Student: How does a nanobody grip a helical surface where leucines lie among glycines and serines, with charged residues nearby? The target is the anti-sigma F factor antagonist from a Syntrophomonadaceae bacterium.

Target sequence: MHVEIEAIRDTLMARIKGEIDLATADELREIIDGRLKNKGYKAVILELSGVSFIDSSGLGFILGRYKKIKGQGGMMYIVGARPSVSRLLEVSGITKLIPVYASEHEVIQR

Starting nanobody: QVQLVETGGGLVQPGGSLRLSCTASGFSVSDYWMTWYRQAPGKQRELVAVIDNEDGSANYTDSVRGRFTISRDNTKNMVYLQMNSLKPEDTAVYYCNVIGRDSWGQGTQVTVSS

This is the structural model for those sequences.
Amino acid sequence: MHVEIEAIRDTLMARIKGEIDLATADELREIIDGRLKNKGYKAVILELSGVSFIDSSGLGFILGRYKKIKGQGGMMYIVGARPSVSRLLEVSGITKLIPVYASEHEVIQR
Amino acid sequence: QVQLVETGGGLVQPGGSLRLSCTASGFSVSDYWMTWYRQAPGKQRELVAVIDNEDGSANYTDSVRGRFTISRDNTKNMVYLQMNSLKPEDTAVYYCNVIGRDSWGQGTQVTVSS
Repeated sequence: MHVEIEAIRDTLMARIKGEIDLATADELREIIDGRLKNKGYKAVILELSGVSFIDSSGLGFILGRYKKIKGQGGMMYIVGARPSVSRLLEVSGITKLIPVYASEHEVIQR
Repeated sequence: QVQLVETGGGLVQPGGSLRLSCTASGFSVSDYWMTWYRQAPGKQRELVAVIDNEDGSANYTDSVRGRFTISRDNTKNMVYLQMNSLKPEDTAVYYCNVIGRDSWGQGTQVTVSS
């Protein structure tokens, strides 16, 4: 599991590669939450094109970060989810809470 | 084997209340985000409520916010849905589950009718 964090103005971009599961979710949580404490962010983008698998713990990680950014008055977006991950987000109902797009250019201000 | 058994459904008049129970086995409800979903006749199953395994806080869809309360009892390994101010549009089969799991119990029927 690998994550690259980038700040673009008031947006925090997290590019995740590998699996988001019970073994990796706690580390990912600490990394992203540590950057959110620097505050001022209006959006978090989870870029998931490098993610091959998400389990229930991984979905809890996503929902937990959504709750945190919403509590700061911001918004979360998911971009680049592969078909298997996108289907999981849809059947779980997460897509009714968190917008999902094909790429980050659909979210980043033009 | 992971199993979730929903109980507590029934027939109730508009404005009434019901408390649904979900008994879990094969895993601990404290380890996962636990959910309630519902499926009305002819409609897709929809998320109703979630409870956070990190701090135990809850979130709800707009149609039930303020009327429904999700909770859990880690000692009994159970999840609950308290439903107040019930409306005919709440009529559905209700399911509990672990977030993201694609295997479902029998559910429990809730019918709100005058």

Tutor: It has to cover greasy side chains while satisfying exposed polar groups. All structures and binding outcomes here are computed, not measured, and may be mistaken. Numbering is sequential along each chain, and each design is compared with the best so far, the reference.

Student: What does I99V do? In CDR3, binder I99 rests against target L59 and L63, and its backbone hydrogen-bonds to target S56.

Tutor: It scores above the start and becomes the reference. Valine keeps the hydrogen bond but gives up the leucines. Binder D31 and Y32 gain contact with target L22 and S57, while binder Y37 loses target S92 and binder E54 nears the like-charged target D33. These mixed changes don't clearly explain the gain.

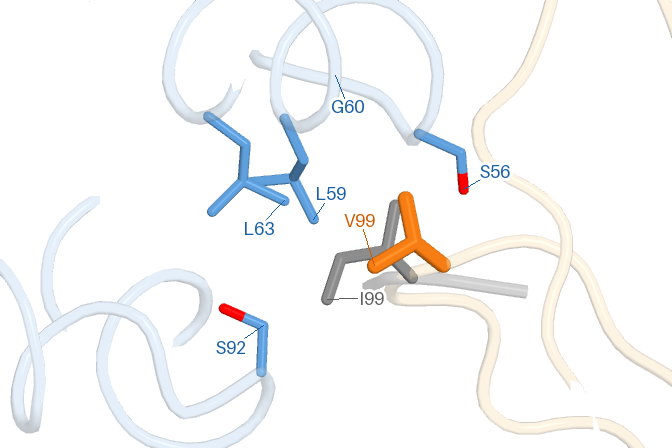
I99V beside target S56, L59 and L63, with the old side chain gray, the new one orange and target residues blue. The close-ups each come from a single predicted structure, whose polar contacts are dashed; the discussion ignores those that don't recur across predictions.

Student: And W33H/E54Q/V99S/R101S? W33 in CDR1 covers target G60 and L63 and bonds to the G60 backbone. E54 in CDR2 pairs with target R65, V99 bonds to target S56, and R101 grazes it.

Tutor: This is a much poorer predicted binder, with no reliable placement on the target. Losing nonpolar surface and a salt bridge could both matter, but the replacements can't be judged separately.

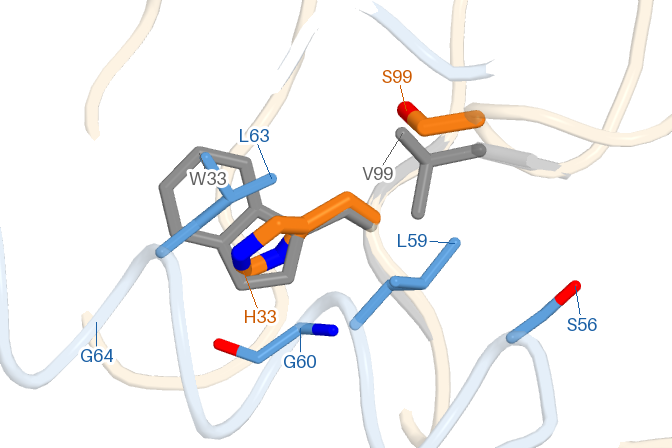
W33H and V99S laid onto the earlier pose, near target S56, G60 and L63.

Student: What about G100S alone? This CDR3 glycine only brushes target S56, L59, L88 and S92.

Tutor: It scores far below the reference, and the complex becomes uncertain. There may be little room for a side chain, or the loop may need a backbone shape that glycine allows.

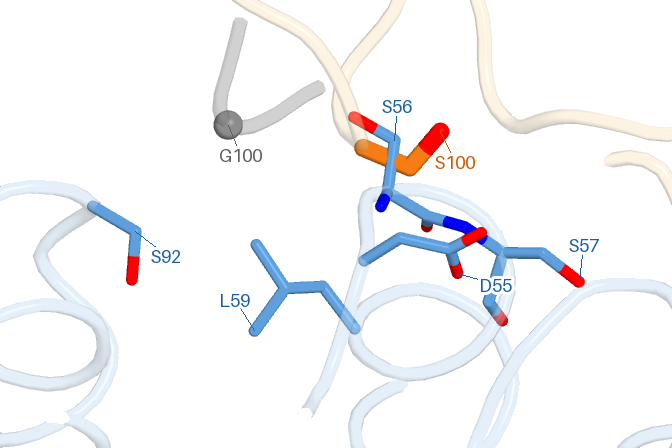
G100S laid onto the earlier pose, near target S56, L59 and S92.

Student: Consider W33Y/D52S/V98Y/V99I. W33 lies over target G60 and L63, and D52 forms a salt bridge with target K67. V98 skims target S56, to which the V99 backbone bonds.

Tutor: The combination is computed to be strongly favorable and becomes the reference. The pose shifts. Y33 hydrogen-bonds to the target backbone at G60 and G64, Y98 leans on target S56, and I99 recovers both leucines. Framework Y37 and L47 meet target S92 and G93. S52 has no steady partner, and the contacts with target L22 and S57 go. Broader packing probably outweighs those losses, though no single replacement can take the credit.

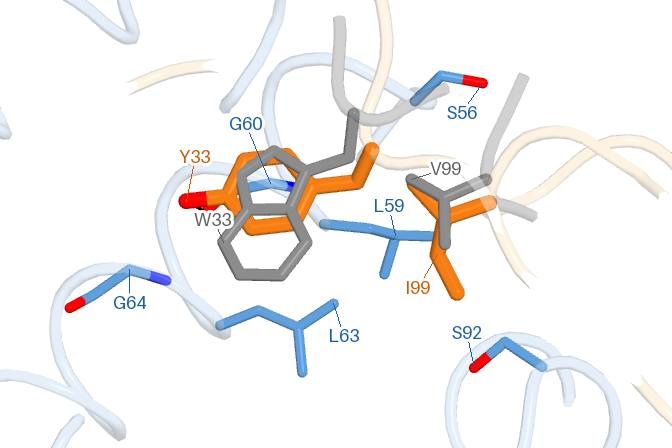
V99I and W33Y beside target L59, G60, L63 and G64.

Student: How does I99N fare, given that the isoleucine again touches target L59 and L63?

Tutor: It falls far below the reference, without a dependable pose. Asparagine is similar in size, but its amide would presumably shed water to face leucines that offer no side-chain hydrogen bonds. Valine, which did well earlier, is nonpolar like isoleucine.

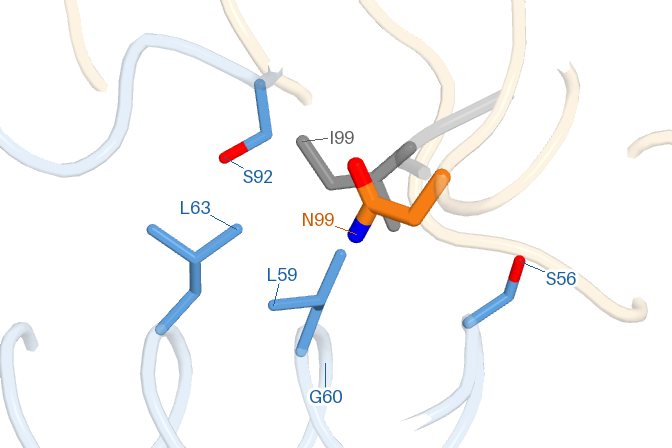
I99N laid onto the earlier pose, near target L59 and L63.

Student: Take Y33W/N53D/S57D/Y98V. Y33 bonds to target G60 and G64, N53 has no steady partner, binder S57 touches target K67, and Y98 touches target S56.

Tutor: The result is a far poorer predicted binder. Binder D57 and D55 both form salt bridges with target K67, but W33 lacks the G64 bond and V98 hardly reaches S56. Binder A58 and N59 also lose target K67 and Y66. The added charge pairs apparently cannot make up for the lost fit.

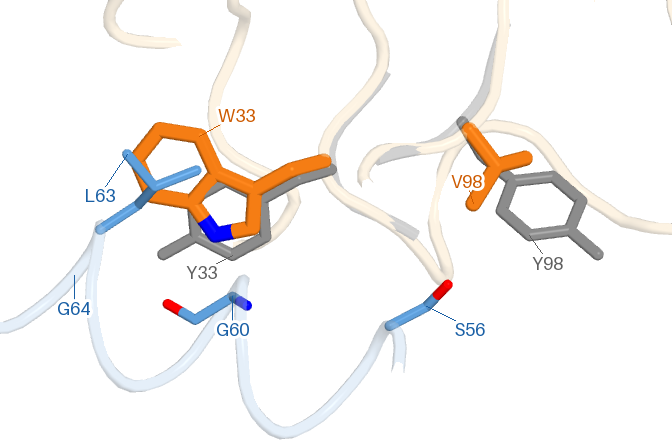
Y33W and Y98V beside target S56, G60, L63 and G64.

Student: What happens with Y33W/N59G/I99E/G100Y? Y33 sits over target G60, binder N59 in CDR2 touches target Y66, I99 meets the leucines, and G100 makes only glancing contact.

Tutor: This is computed to be highly unfavorable, and the nanobody docks differently. E99 pairs with target K67, while Y100 covers target L59, G60 and L63. W33 moves to target L63, G93 and L97, and G59 scarcely touches anything. The original arrangement may not accommodate the added charge and bulk.

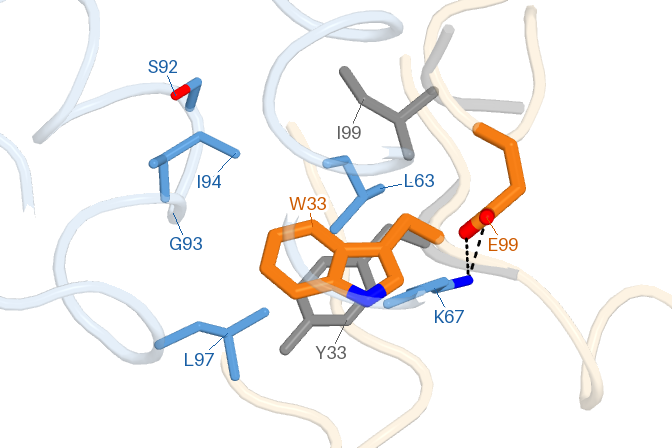
Y33W and I99E with the old binder laid onto the new pose, near target L63, K67, G93 and L97.

Student: And N59Q/I99Q, replacing the residues against target Y66 and against target L59 and L63?

Tutor: The pair scores far below the reference and yields no trustworthy pose. An amide at binder position 99 echoes I99N, though the longer side chain at 59 may contribute.

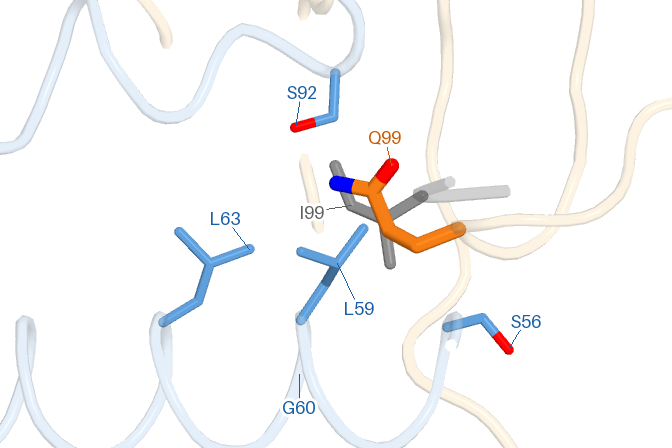
I99Q beside target S56, L59 and L63.

Student: What does Y98V do by itself? The ring rests on target S56.

Tutor: It makes a poorer predicted binder. Valine only grazes S56, and binder E54 loses a salt bridge with target R29. This isolates a benefit of tyrosine, probably its reach across the serine.

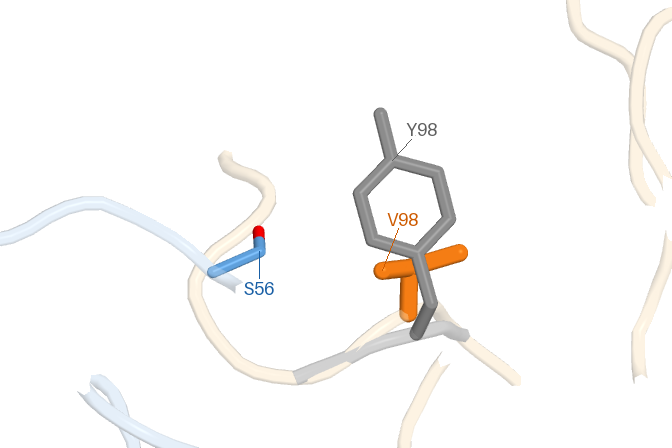
Y98V beside target S56.

Student: How about N59L/I99F/G100L/R101M? N59 touches target Y66, and I99 holds the leucines and bonds to target S56. G100 and R101 merely brush the target.

Tutor: Together they are computed to be very unfavorable. Nonpolar contact actually spreads: binder L59 reaches target L63, Y66 and K67, and L100 reaches target L59, L88, V91 and S92. F99 keeps the leucines, and M101 has no steady contact. However, the hydrogen bonds to target S56 and G64 disappear, so the bulk may disturb the seating.

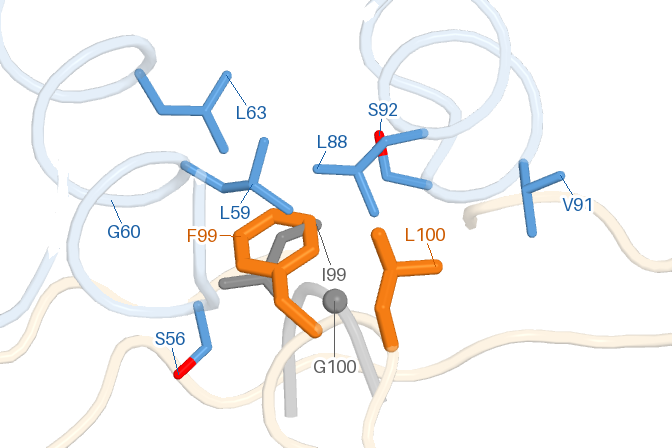
I99F and G100L beside target S56, L59, L63, L88 and V91.

Student: Where does Y33Q/A58S/G100V/R101H land? Y33 covers target G60 and L63, the A58 backbone bonds to target K67, and G100 and R101 lie lightly against target S56.

Tutor: It scores far below the reference, with no credible docking. Removing the ring and giving position 100 a branched side chain are both plausible causes.

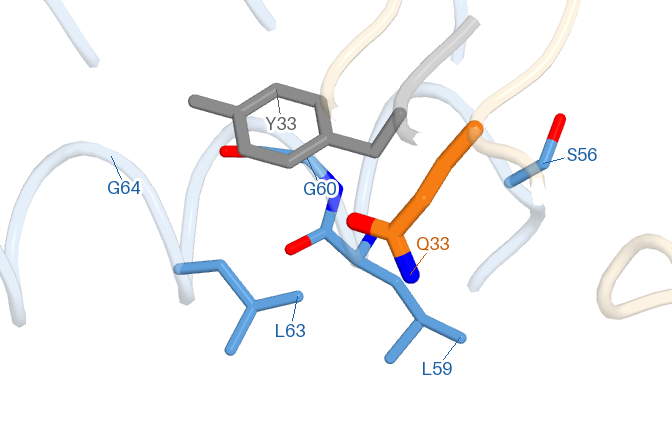
Y33Q beside target G60, L63 and G64.

Student: And Y32R/G100E? Y32 in CDR1 rests on target S56, and G100 skims target S56, L59 and L88.

Tutor: This is a much poorer predicted binder whose position is unresolved. Glutamate would put a charge near leucines, at a spot where even serine did badly. The arginine's share is unknown.

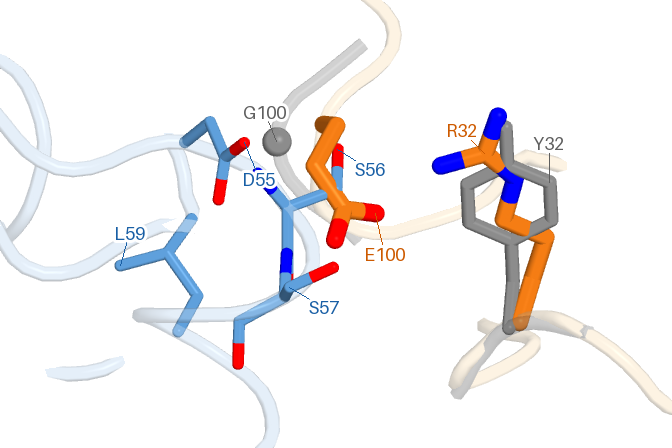
G100E and Y32R laid onto the earlier pose, near target D55, S56 and L59.

Student: What about N59T/R101S? N59 lies against target Y66, while R101 just reaches target S56.

Tutor: The design scores far above the reference and takes its place. T59 touches target L97 as well as Y66, and I99 adds target S92. S101 has no steady contact, and Y33 loses its G64 bond. Threonine's methyl group may suit the nonpolar patch, but removing the long, charged arginine could also help.

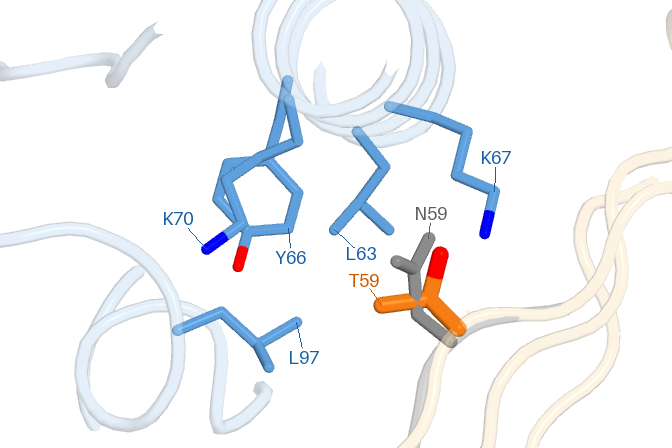
N59T beside target Y66 and L97.

Student: How does Y33E compare? The tyrosine still covers target G60 and L63 and bonds to the G60 backbone.

Tutor: The replacement is computed to be strongly unfavorable. Glutamate touches the same residues but loses the hydrogen bond, and binder E54 no longer rests on target R29. A carboxylate cannot donate to a backbone carbonyl and is probably costly to bury here. Glycine leaves the helix surface open, which likely suits a flat ring.

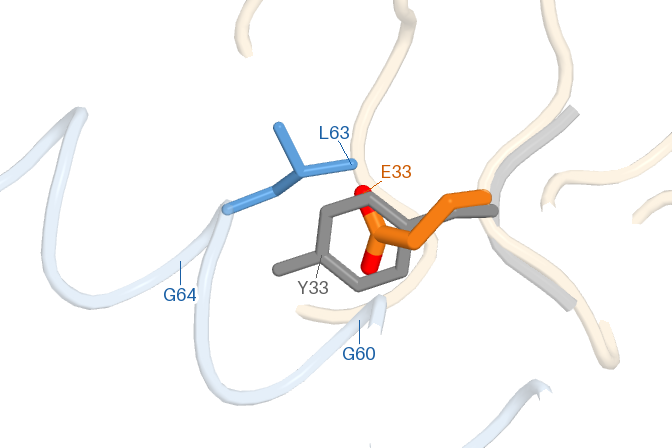
Y33E beside target G60, L63 and G64.

Student: Consider Y33G/A58G/T59Y/I99R. Y33 covers target G60, A58 bonds to target K67, T59 touches target Y66 and L97, and I99 contacts target S56, L59, L63 and S92.

Tutor: It is a far poorer predicted binder, and no convincing pose emerges. Stripping away the ring while putting a charge against the leucines could disrupt the core, although the CDR2 replacements may add to that.

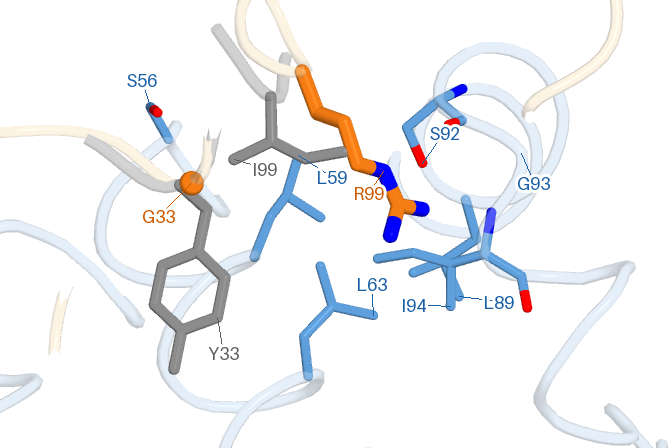
I99R and Y33G laid onto the earlier pose, near target L59, L63 and S92.

Student: What comes of Y32L/I99F? Y32 leans on target S56, and I99 spans the leucines while bonding to that serine.

Tutor: The pair scores well below the reference, by a large margin. F99 keeps the bond and extends to target I94, and binder V50 meets target L63. But L32 only grazes S56, and binder Y98 loses its contact there. Uncovering the serine may cost more than the deeper packing returns.

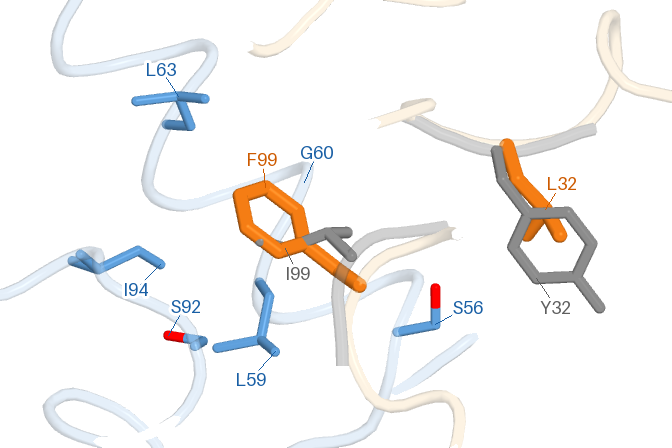
I99F and Y32L beside target S56, L59, L63 and I94.

Student: And Y98H/I99F? Both original residues touch target S56, with I99 also on the leucines.

Tutor: This is computed to be highly unfavorable. F99 again reaches target I94, but its bond to S56 is gone, and H98 hardly touches the serine. Phenylalanine may be too large, although it never appears without other replacements.

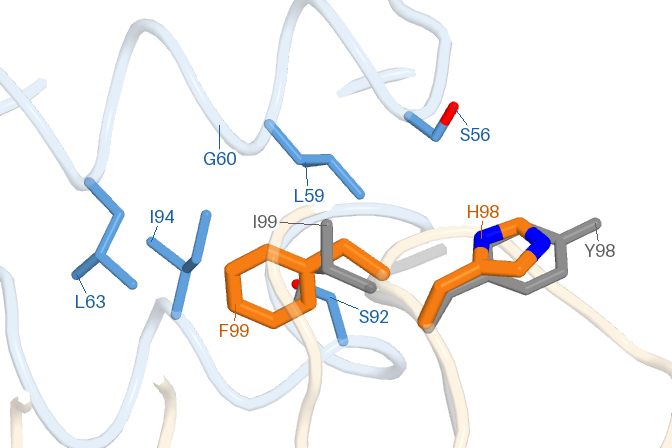
I99F and Y98H beside target S56, L59, L63 and I94.

Student: Which design is best overall?

Tutor: The one carrying W33Y/D52S/N59T/V98Y/R101S, with isoleucine restored at 99. It scores far above the start, and its predicted interface is confident.

Final sequence: QVQLVETGGGLVQPGGSLRLSCTASGFSVSDYYMTWYRQAPGKQRELVAVISNEDGSATYTDSVRGRFTISRDNTKNMVYLQMNSLKPEDTAVYYCNYIGSDSWGQGTQVTVSS

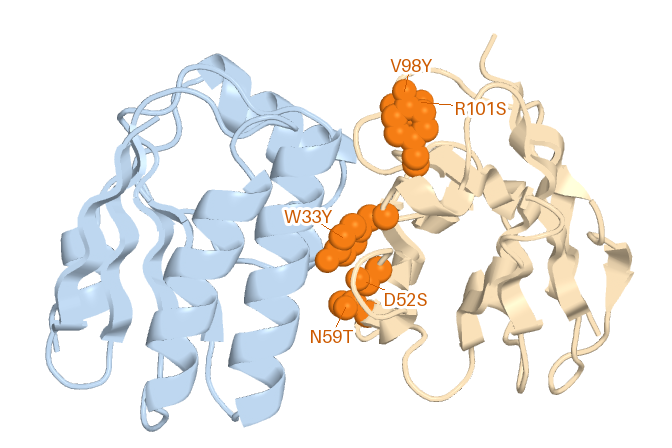
The final complex, with the target pale blue, the binder pale orange and side chains that differ from the start as orange spheres.

Student: So what does this target want from a binder?

Tutor: The predictions favor a compact nonpolar side chain at binder position 99, isoleucine in the best design, facing target L59 and L63 with its backbone bonded to target S56. They favor tyrosine at 33 over target G60 and L63, tyrosines at 32 and 98 against S56, and glycine at 100. Threonine at 59, against target Y66 and L97, is favored together with serine at 101.

Around that core, binder Y37 and L47 meet target S92, G93 and L97, the binder A58 backbone bonds to target K67, and binder E54 pairs with target R29 and R65.

The predictions argue against polar or charged side chains at 99, glutamate at 33, valine at 98 and any side chain tried at 100. Extra bulk or salt bridges are not expected to help when they cost the close fit around target S56 and G60.